A serine in a loop near the target's C-terminus offered this nanobody an unusual foothold, hydrogen-bonding with both a binding loop and the framework. The target was a toxin, or possibly one domain of it, from Candidatus Kaiserbacteria. Every structure and every effect on binding here was a computer prediction, not a measurement.

Target: MRWPFTGLRIEWSEEKNLKLIRARGVSFDDVVRAIEEDQFIDLIPHWDERKYSHQKAIVVLLNGYIHVVPCVVDKEKVFFKTIFPSRKIAQKYLSNS

Starting nanobody: QVQLQESGGGLVQPGGSLRLSCAASGSTISKYIMGWYRQPPGKQREWVATILNKSKTHYADSVKGRFAISRDNAKNTVYLQMNDLKPEDTAVYYCNAYDPAHISWGQGTQVTVSS

In silico complex, binder last:
């Protein structure tokens, strides 16, 4: 699947970005680089649609491992909320899936 | 859990080709996301290639167009075809299998690209 938001600005909280670097060794800049390097995998609905019905999640490879980036999308931008590895989402991409 | 053994490494001249194999035992490769990583001399291990469900493949930018990952479920084996090899491809190459519970690594196979 190709990145569907060409032309939109990509934004995030830098405070959150610094927390992610410290806690998980990943950054929103890593996600942007992965998108540019064709490591975007999928766009999926947010798993908690009752609470976050207008949110989506980006599925991306970071250093060969599946990561999930919840985001809010409008006409002008994609706002990245966080980054986490997801064992449940990775299961969807196992060879026998 | 799954055990992985790489083979097919060796010494090759620039511009040459090698095919690496990763034989799996103890489980089937169809249950995992399979990938290749490499560790160049004096550097950290870096990602090379991943094969996902429906044979979708992803590559590090440095190897796109030159390397191809594939799998043969009947032989329980993953391959890395390496073409147009360059001195900077010199590394120990590792096979990787991961699923929600586990990450497994092979012991590695040396690839040396040198005149």

Numbering runs sequentially along each chain, not by an antibody scheme. That serine was the target's Ser95. Around it lay Tyr93 and Leu94, then the basic Arg87 and Lys88, a strand carrying Leu61 and Tyr65, and the acidic Glu37 and Asp38. All mutations were in the nanobody, and each design was made from the incumbent, the best so far.

The first design combined S30Y and Y32N in CDR1, where Ser30 made a backbone hydrogen bond with target Asn96 and Tyr32 did likewise with target Ser95. Set against the starting nanobody, it was predicted to be a far weaker binder. No reliable pose emerged. Backbone bonds depend on loop shape, which either mutation might have disturbed.

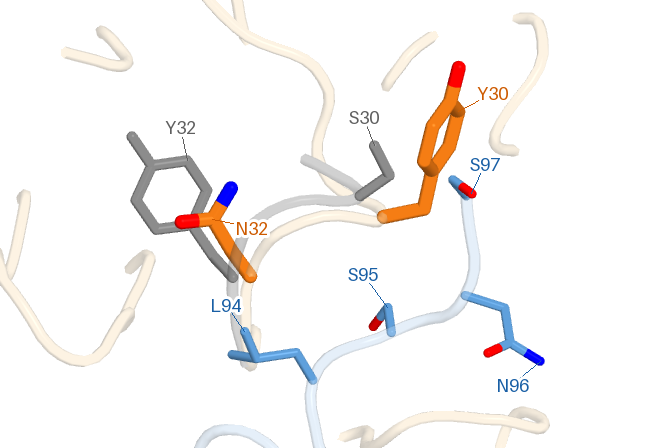
S30Y and Y32N beside target Ser95 and Asn96, with old side chains gray, new ones orange and target residues blue. Here and below, any dashes link polar atoms that lie close in one sampled model; the discussion ignores those that don't recur across predictions.

Y32A came with N53T in CDR2. Tyr32 held target Ser95, while Asn53 hydrogen-bonded to the backbone of target Lys92, Tyr93 and Ser97. In the prediction, this looked like a much worse binder than the incumbent. Its placement was uncertain, perhaps because both mutations altered residues holding the same C-terminal stretch.

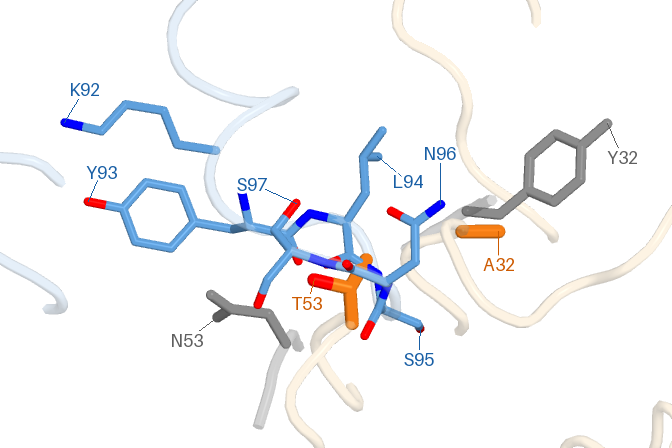
N53T and Y32A overlaid on the incumbent's pose, beside target Lys92 through Ser97.

K54N and A101E changed peripheral residues: Lys54 grazed target Ser95 and Ser97, and Ala101 grazed target Arg87. The nanobody ended up with far worse predicted binding. It had no dependable pose, and such faint original contacts did not explain why.

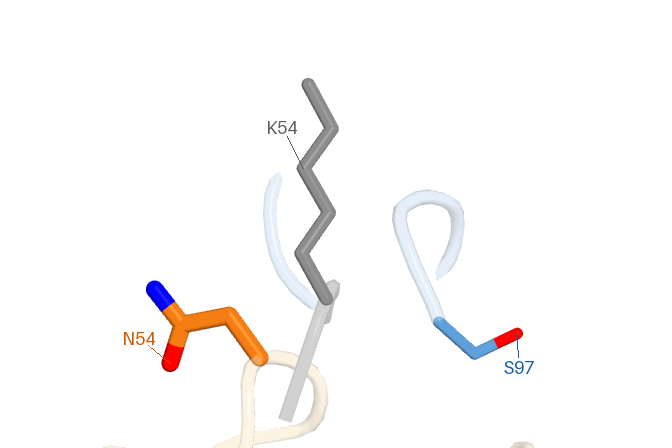
K54N near target Ser97.

M34T changed a residue without steady target contact, while H58K replaced a histidine that hydrogen-bonded to target Gln39 and the backbone of Asp38. Set against the incumbent, the variant was a stronger predicted binder, and both mutations were kept. Lys58 formed a salt bridge with target Asp38 and bonded to the backbone of Asp38 and Phe40. Elsewhere, the nanobody's Asn96 and Tyr98 gained hydrogen bonds to target Tyr65 and Gly64, respectively. A long, positive side chain plausibly suited the acidic patch, though Thr34, still out of contact, may have helped indirectly.

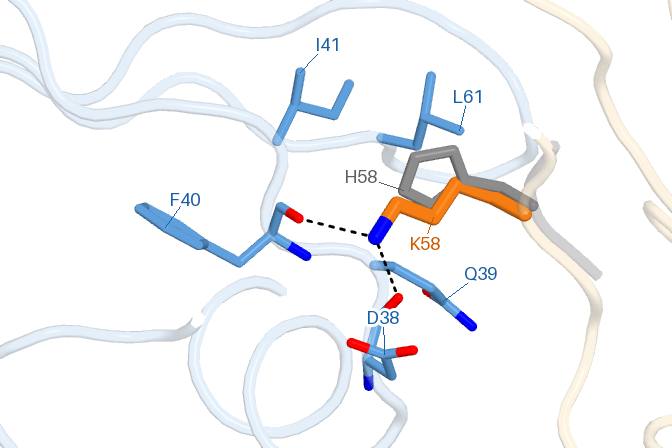
H58K among target Asp38, Gln39, Phe40 and Leu61.

K31F and D99G came next. Lys31 brushed target Leu94 and Asn96, and Asp99 in CDR3 rested against Leu94. This looked like a far worse binder in the model, with no trustworthy pose. Glycine may have loosened CDR3 as well as removing a side chain beside the leucine, but the phenylalanine could also have been responsible.

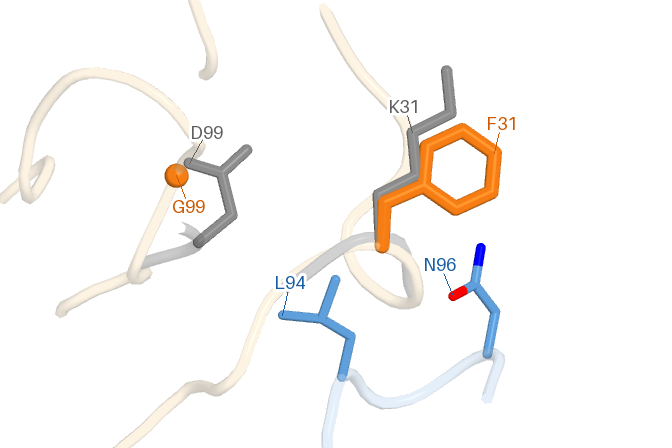
K31F and D99G overlaid on the incumbent's pose, near target Leu94 and Asn96.

N53T returned with Y98R. Asn53 lay along target Tyr93, Ser95 and Ser97, while Tyr98 leaned on target Tyr65 and hydrogen-bonded to the backbone of Gly64 and Ile66. Predicted binding ended up much worse, and the complex could not be placed with confidence. Arginine was probably a poor substitute for a rigid ring tipped with a hydroxyl, although N53T clouded the comparison.

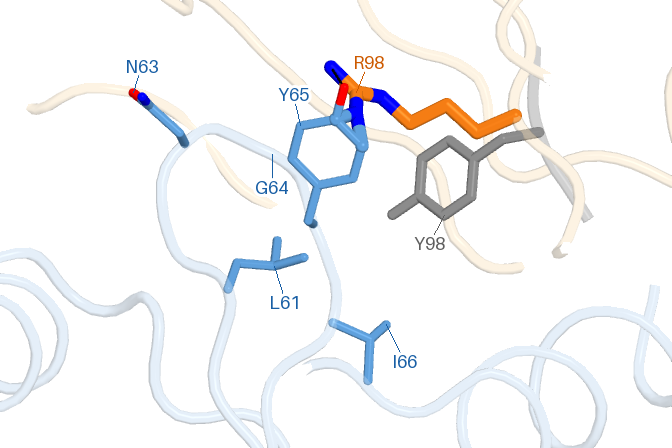
Y98R near target Gly64, Tyr65 and Ile66.

S30N and D99N altered the serine bonded to target Asn96 and the aspartate against target Leu94. The variant was predicted to be a stronger binder than the incumbent and replaced it. Asn30 made backbone bonds with both target Ser95 and Asn96 and nestled against the latter, while Asn99 kept the Leu94 contact. CDR1 may have fitted more closely, and a neutral amide may have suited the neighboring leucine better than a charge.

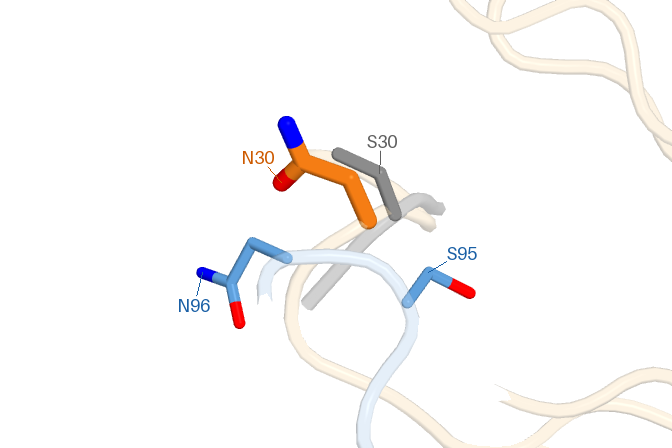
S30N beside target Ser95 and Asn96.

K31R and Y32S changed the lysine skimming target Leu94 and Asn96 and the tyrosine bonded to target Ser95. By prediction, the pair looked like a much worse binder. Arg31 made only glancing contact, and Ser32 kept the backbone bonds, but Asn30 slipped off target Asn96 and Asn53 lost target Ser97. The tyrosine ring might therefore have been supporting neighboring residues.

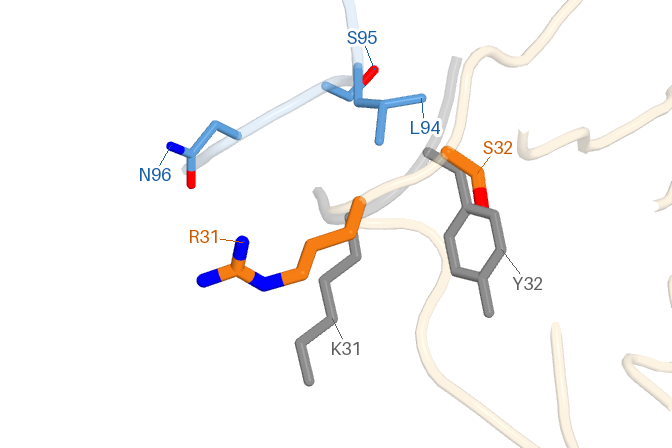
Y32S and K31R near target Leu94, Ser95 and Asn96.

T50E and K56R lay in CDR2, where Thr50 sat against target Leu61 and Lys56 just reached target Tyr93. The nanobody ended up binding far worse in the computation, without a credible pose. Forcing a charged glutamate against the leucine was a likely cost.

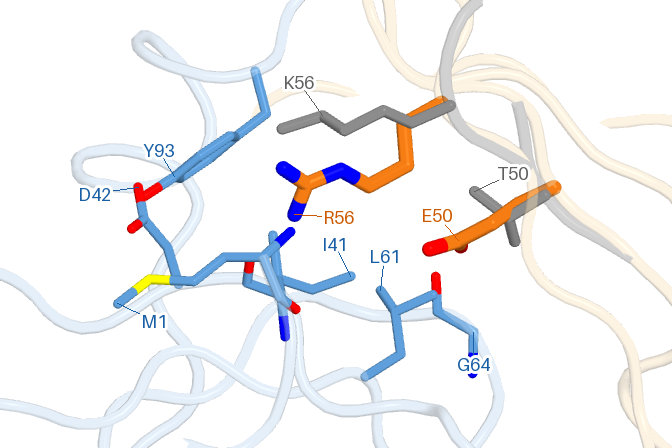
T50E and K56R overlaid on the incumbent's pose, near target Ile41, Leu61 and Tyr93.

Y98L and P100R replaced the tyrosine bonded to target Gly64 and Ile66 and a proline lying against target Arg87, Lys88 and Gln91. Set against the incumbent, this was a far weaker predicted binder. Its position was unresolved. Leucine had no hydroxyl to offer, and the new arginine might have been repelled by the target's basic pair.

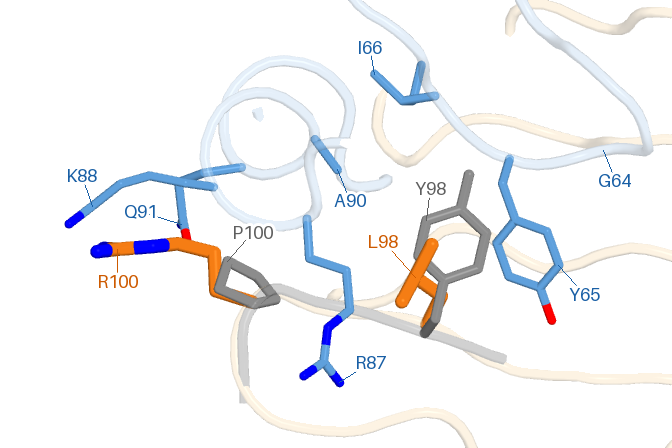
Y98L and P100R overlaid on the incumbent's pose, near target Tyr65, Arg87, Lys88 and Gln91.

P100E and I103D changed that same proline and an isoleucine then touching target Arg87. This looked like a better binder in the model and became the incumbent. Glu100 retained the proline's contacts and added a backbone hydrogen bond to target Gln91, which proline, lacking an amide hydrogen, could not donate. Asp103 bonded to target Tyr65, and the His102 backbone to target Arg87, though Asn53 lost its bond to target Lys92. Negative charge probably complemented this basic region, even without a salt bridge, but neither mutation was tested alone.

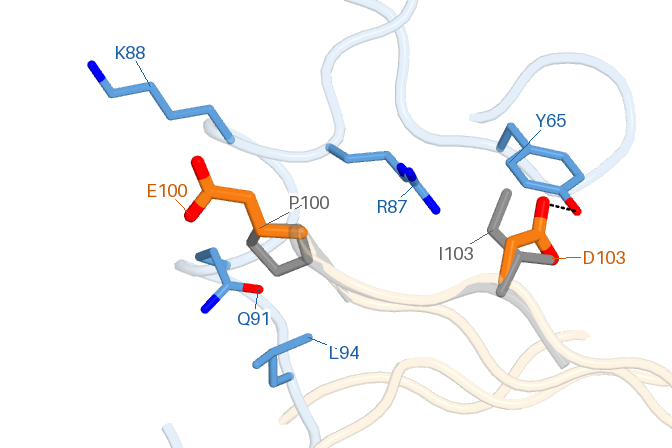
P100E and I103D among target Tyr65, Arg87, Lys88 and Gln91.

I33F and L52S followed. Ile33 fitted against target Ala90, Tyr93 and Leu94, while Leu52 only skimmed target Ile41, Tyr93 and Ser95. Predicted binding ended up far worse. Phe33 kept Leu94 but traded its other partners for target Leu61 and Ile66, Ser52 made no steady contact, and Asn30 lost its backbone bonds. The ring may have been too bulky for the isoleucine's niche.

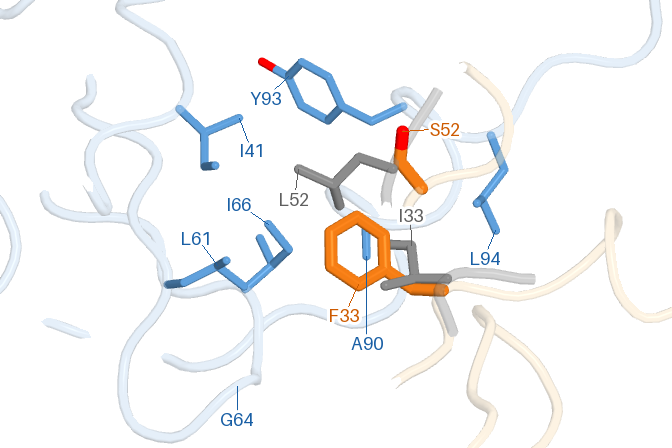
I33F and L52S near target Leu61, Ile66, Ala90, Tyr93 and Leu94.

N99W and H102W replaced the asparagine on target Leu94 and the histidine whose backbone bonded to target Arg87. The variant was expected to be a much weaker binder than the incumbent. Trp99 spread across target Arg87, Gln91 and Leu94, but Trp102 found no steady partner, and Asn30 and Tyr32 both lost backbone bonds to target Ser95. The added bulk possibly pushed the C-terminal loop away from CDR1.

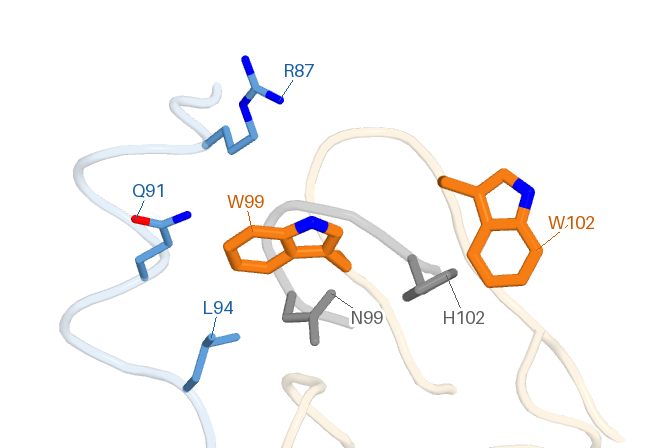
N99W and H102W near target Arg87, Gln91 and Leu94.

Y32I and Y98K exchanged the tyrosine holding target Ser95 and the one spanning target Gly64 to Ile66 and Arg87. The modelled result looked like a far worse binder. Ile32 merely brushed target Leu94, and Asn30 lost its backbone bonds. Lys98 still touched target Tyr65 but lacked the tyrosine's hydrogen bonds. Weakening separate anchors together probably outweighed the new contacts made by Thr50 and Leu52.

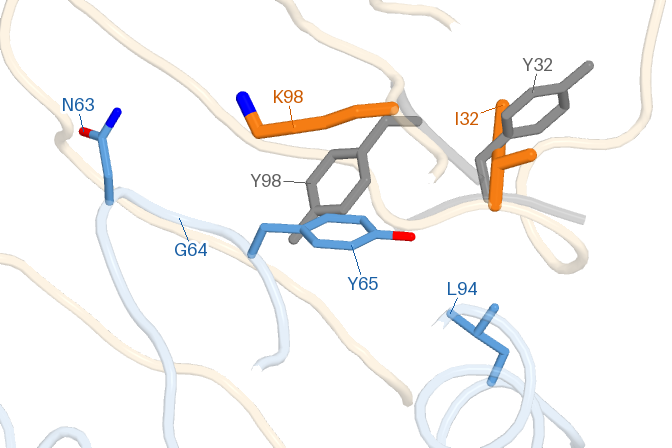
Y98K and Y32I near target Gly64, Tyr65 and Leu94, with the incumbent overlaid on the new pose.

L52F enlarged the leucine that grazed target Ile41 and Tyr93, while Y98R again replaced the tyrosine on target Tyr65. The nanobody ended up with much poorer predicted binding. Phe52 contacted target Ile41, Leu61, Ile66 and Tyr93, and Asp103 gained a salt bridge with target Arg87. Yet Arg98 lacked the bonds to target Gly64 and Ile66, and Asn30 again lost its backbone bonds. The extra contacts apparently could not compensate.

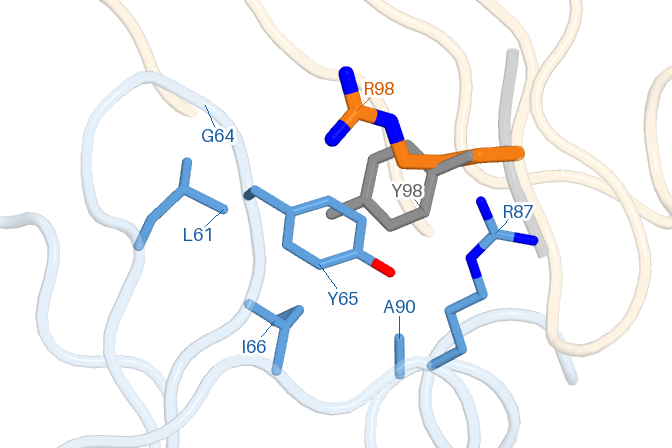
Y98R near target Gly64, Tyr65, Ile66 and Arg87.

T50K and L52R changed the threonine on target Leu61 and the leucine near target Ile41. Against the incumbent, this was computed to be a far weaker binder. It adopted a different pose, with Lys50 barely reaching target Tyr93 and Arg52 forming a salt bridge with target Asp42 and a hydrogen bond to the Leu43 backbone. The original hydrophobic patch probably could not accommodate these long, charged side chains.

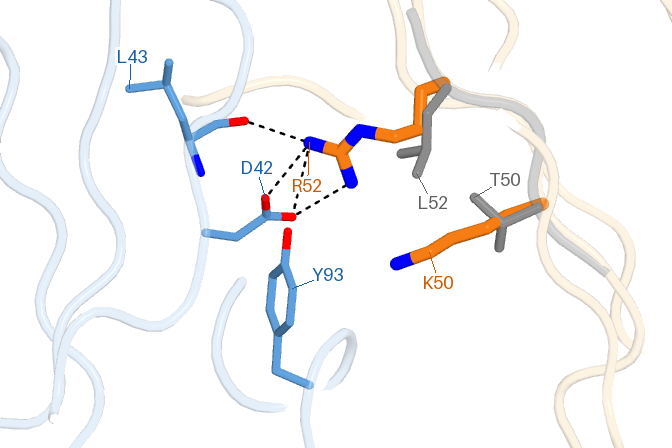
L52R and T50K near target Asp42, Leu43 and Tyr93, with the incumbent overlaid on the new pose.

Y32D and Y98D put aspartates in place of the tyrosines bonded to target Ser95 and to target Gly64 and Ile66. The prediction made this look like a much worse binder, with no convincing pose. A short, charged side chain presumably offered neither the reach nor the surface of tyrosine.

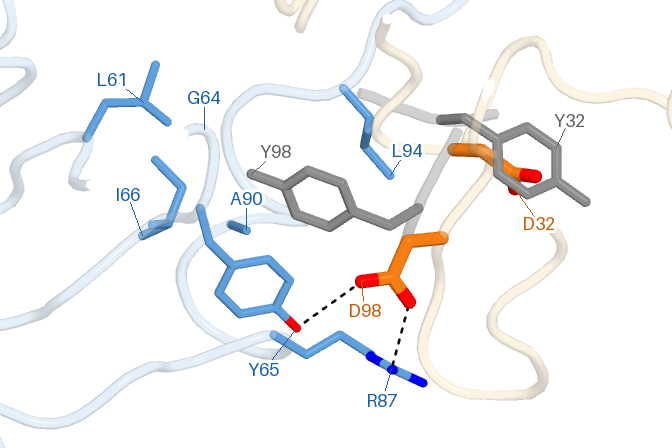
Y98D and Y32D near target Gly64, Tyr65, Ile66 and Leu94.

K56L changed a lysine by then lacking steady target contact, and H102S the histidine bonded through its backbone to target Arg87. The nanobody ended up binding about as well as before in the model, so the incumbent stayed. Leu56 lightly touched target Ile41 and Tyr93, and Ser102 grazed Arg87. Asn30 lost its backbone bonds here too, perhaps offset by Leu52 settling against target Ile66 and Tyr93. That loss alone was therefore unlikely to explain the earlier declines.

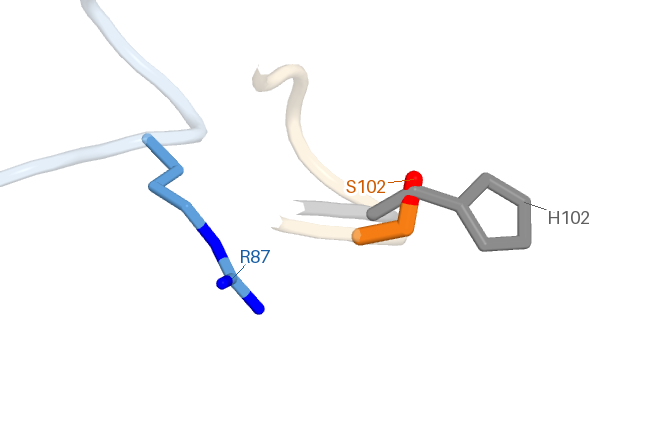
H102S near target Arg87.

The best design overall carried S30N, M34T, H58K, D99N, P100E and I103D. It was predicted to bind far better than the starting nanobody, with a confidently modelled interface.

Final nanobody: QVQLQESGGGLVQPGGSLRLSCAASGSTINKYITGWYRQPPGKQREWVATILNKSKTKYADSVKGRFAISRDNAKNTVYLQMNDLKPEDTAVYYCNAYNEAHDSWGQGTQVTVSS

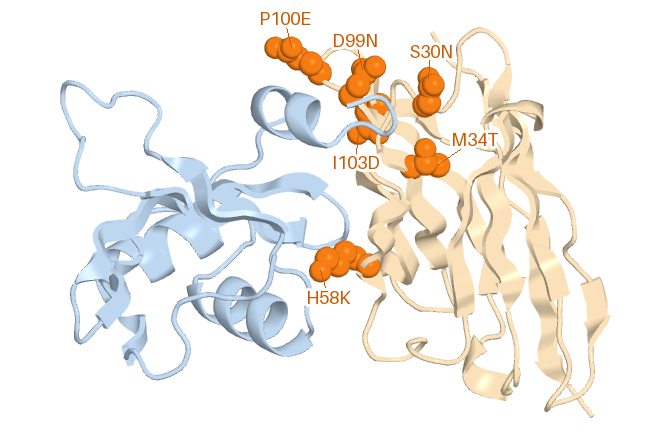
The final complex, with the target pale blue, the nanobody pale orange and side chains that differ from the start as orange spheres.

The predictions favored a binder that held the target's C-terminal stretch through backbone hydrogen bonds from Asn30, Tyr32 and Asn53, with Ile33 and Asn99 against target Leu94. They favored tyrosine at position 98, its ring on target Tyr65 and its hydroxyl reaching the neighboring backbone. Charge was best matched locally, with Lys58 at target Asp38 and acidic residues at 100 and 103 near target Arg87, Lys88 and Tyr65. Framework residues Tyr37, Trp47, Lys64 and Arg71 also contributed contacts, though they were never varied, and positions 56 and 102 tolerated some change.

The predictions argued against replacing Tyr32, Asn53 or Tyr98, placing charges at 50 and 52 beside the target's hydrophobic patch, or putting large rings at 33 and 99. Because mutations always came in pairs, these preferences remained inferences about individual positions.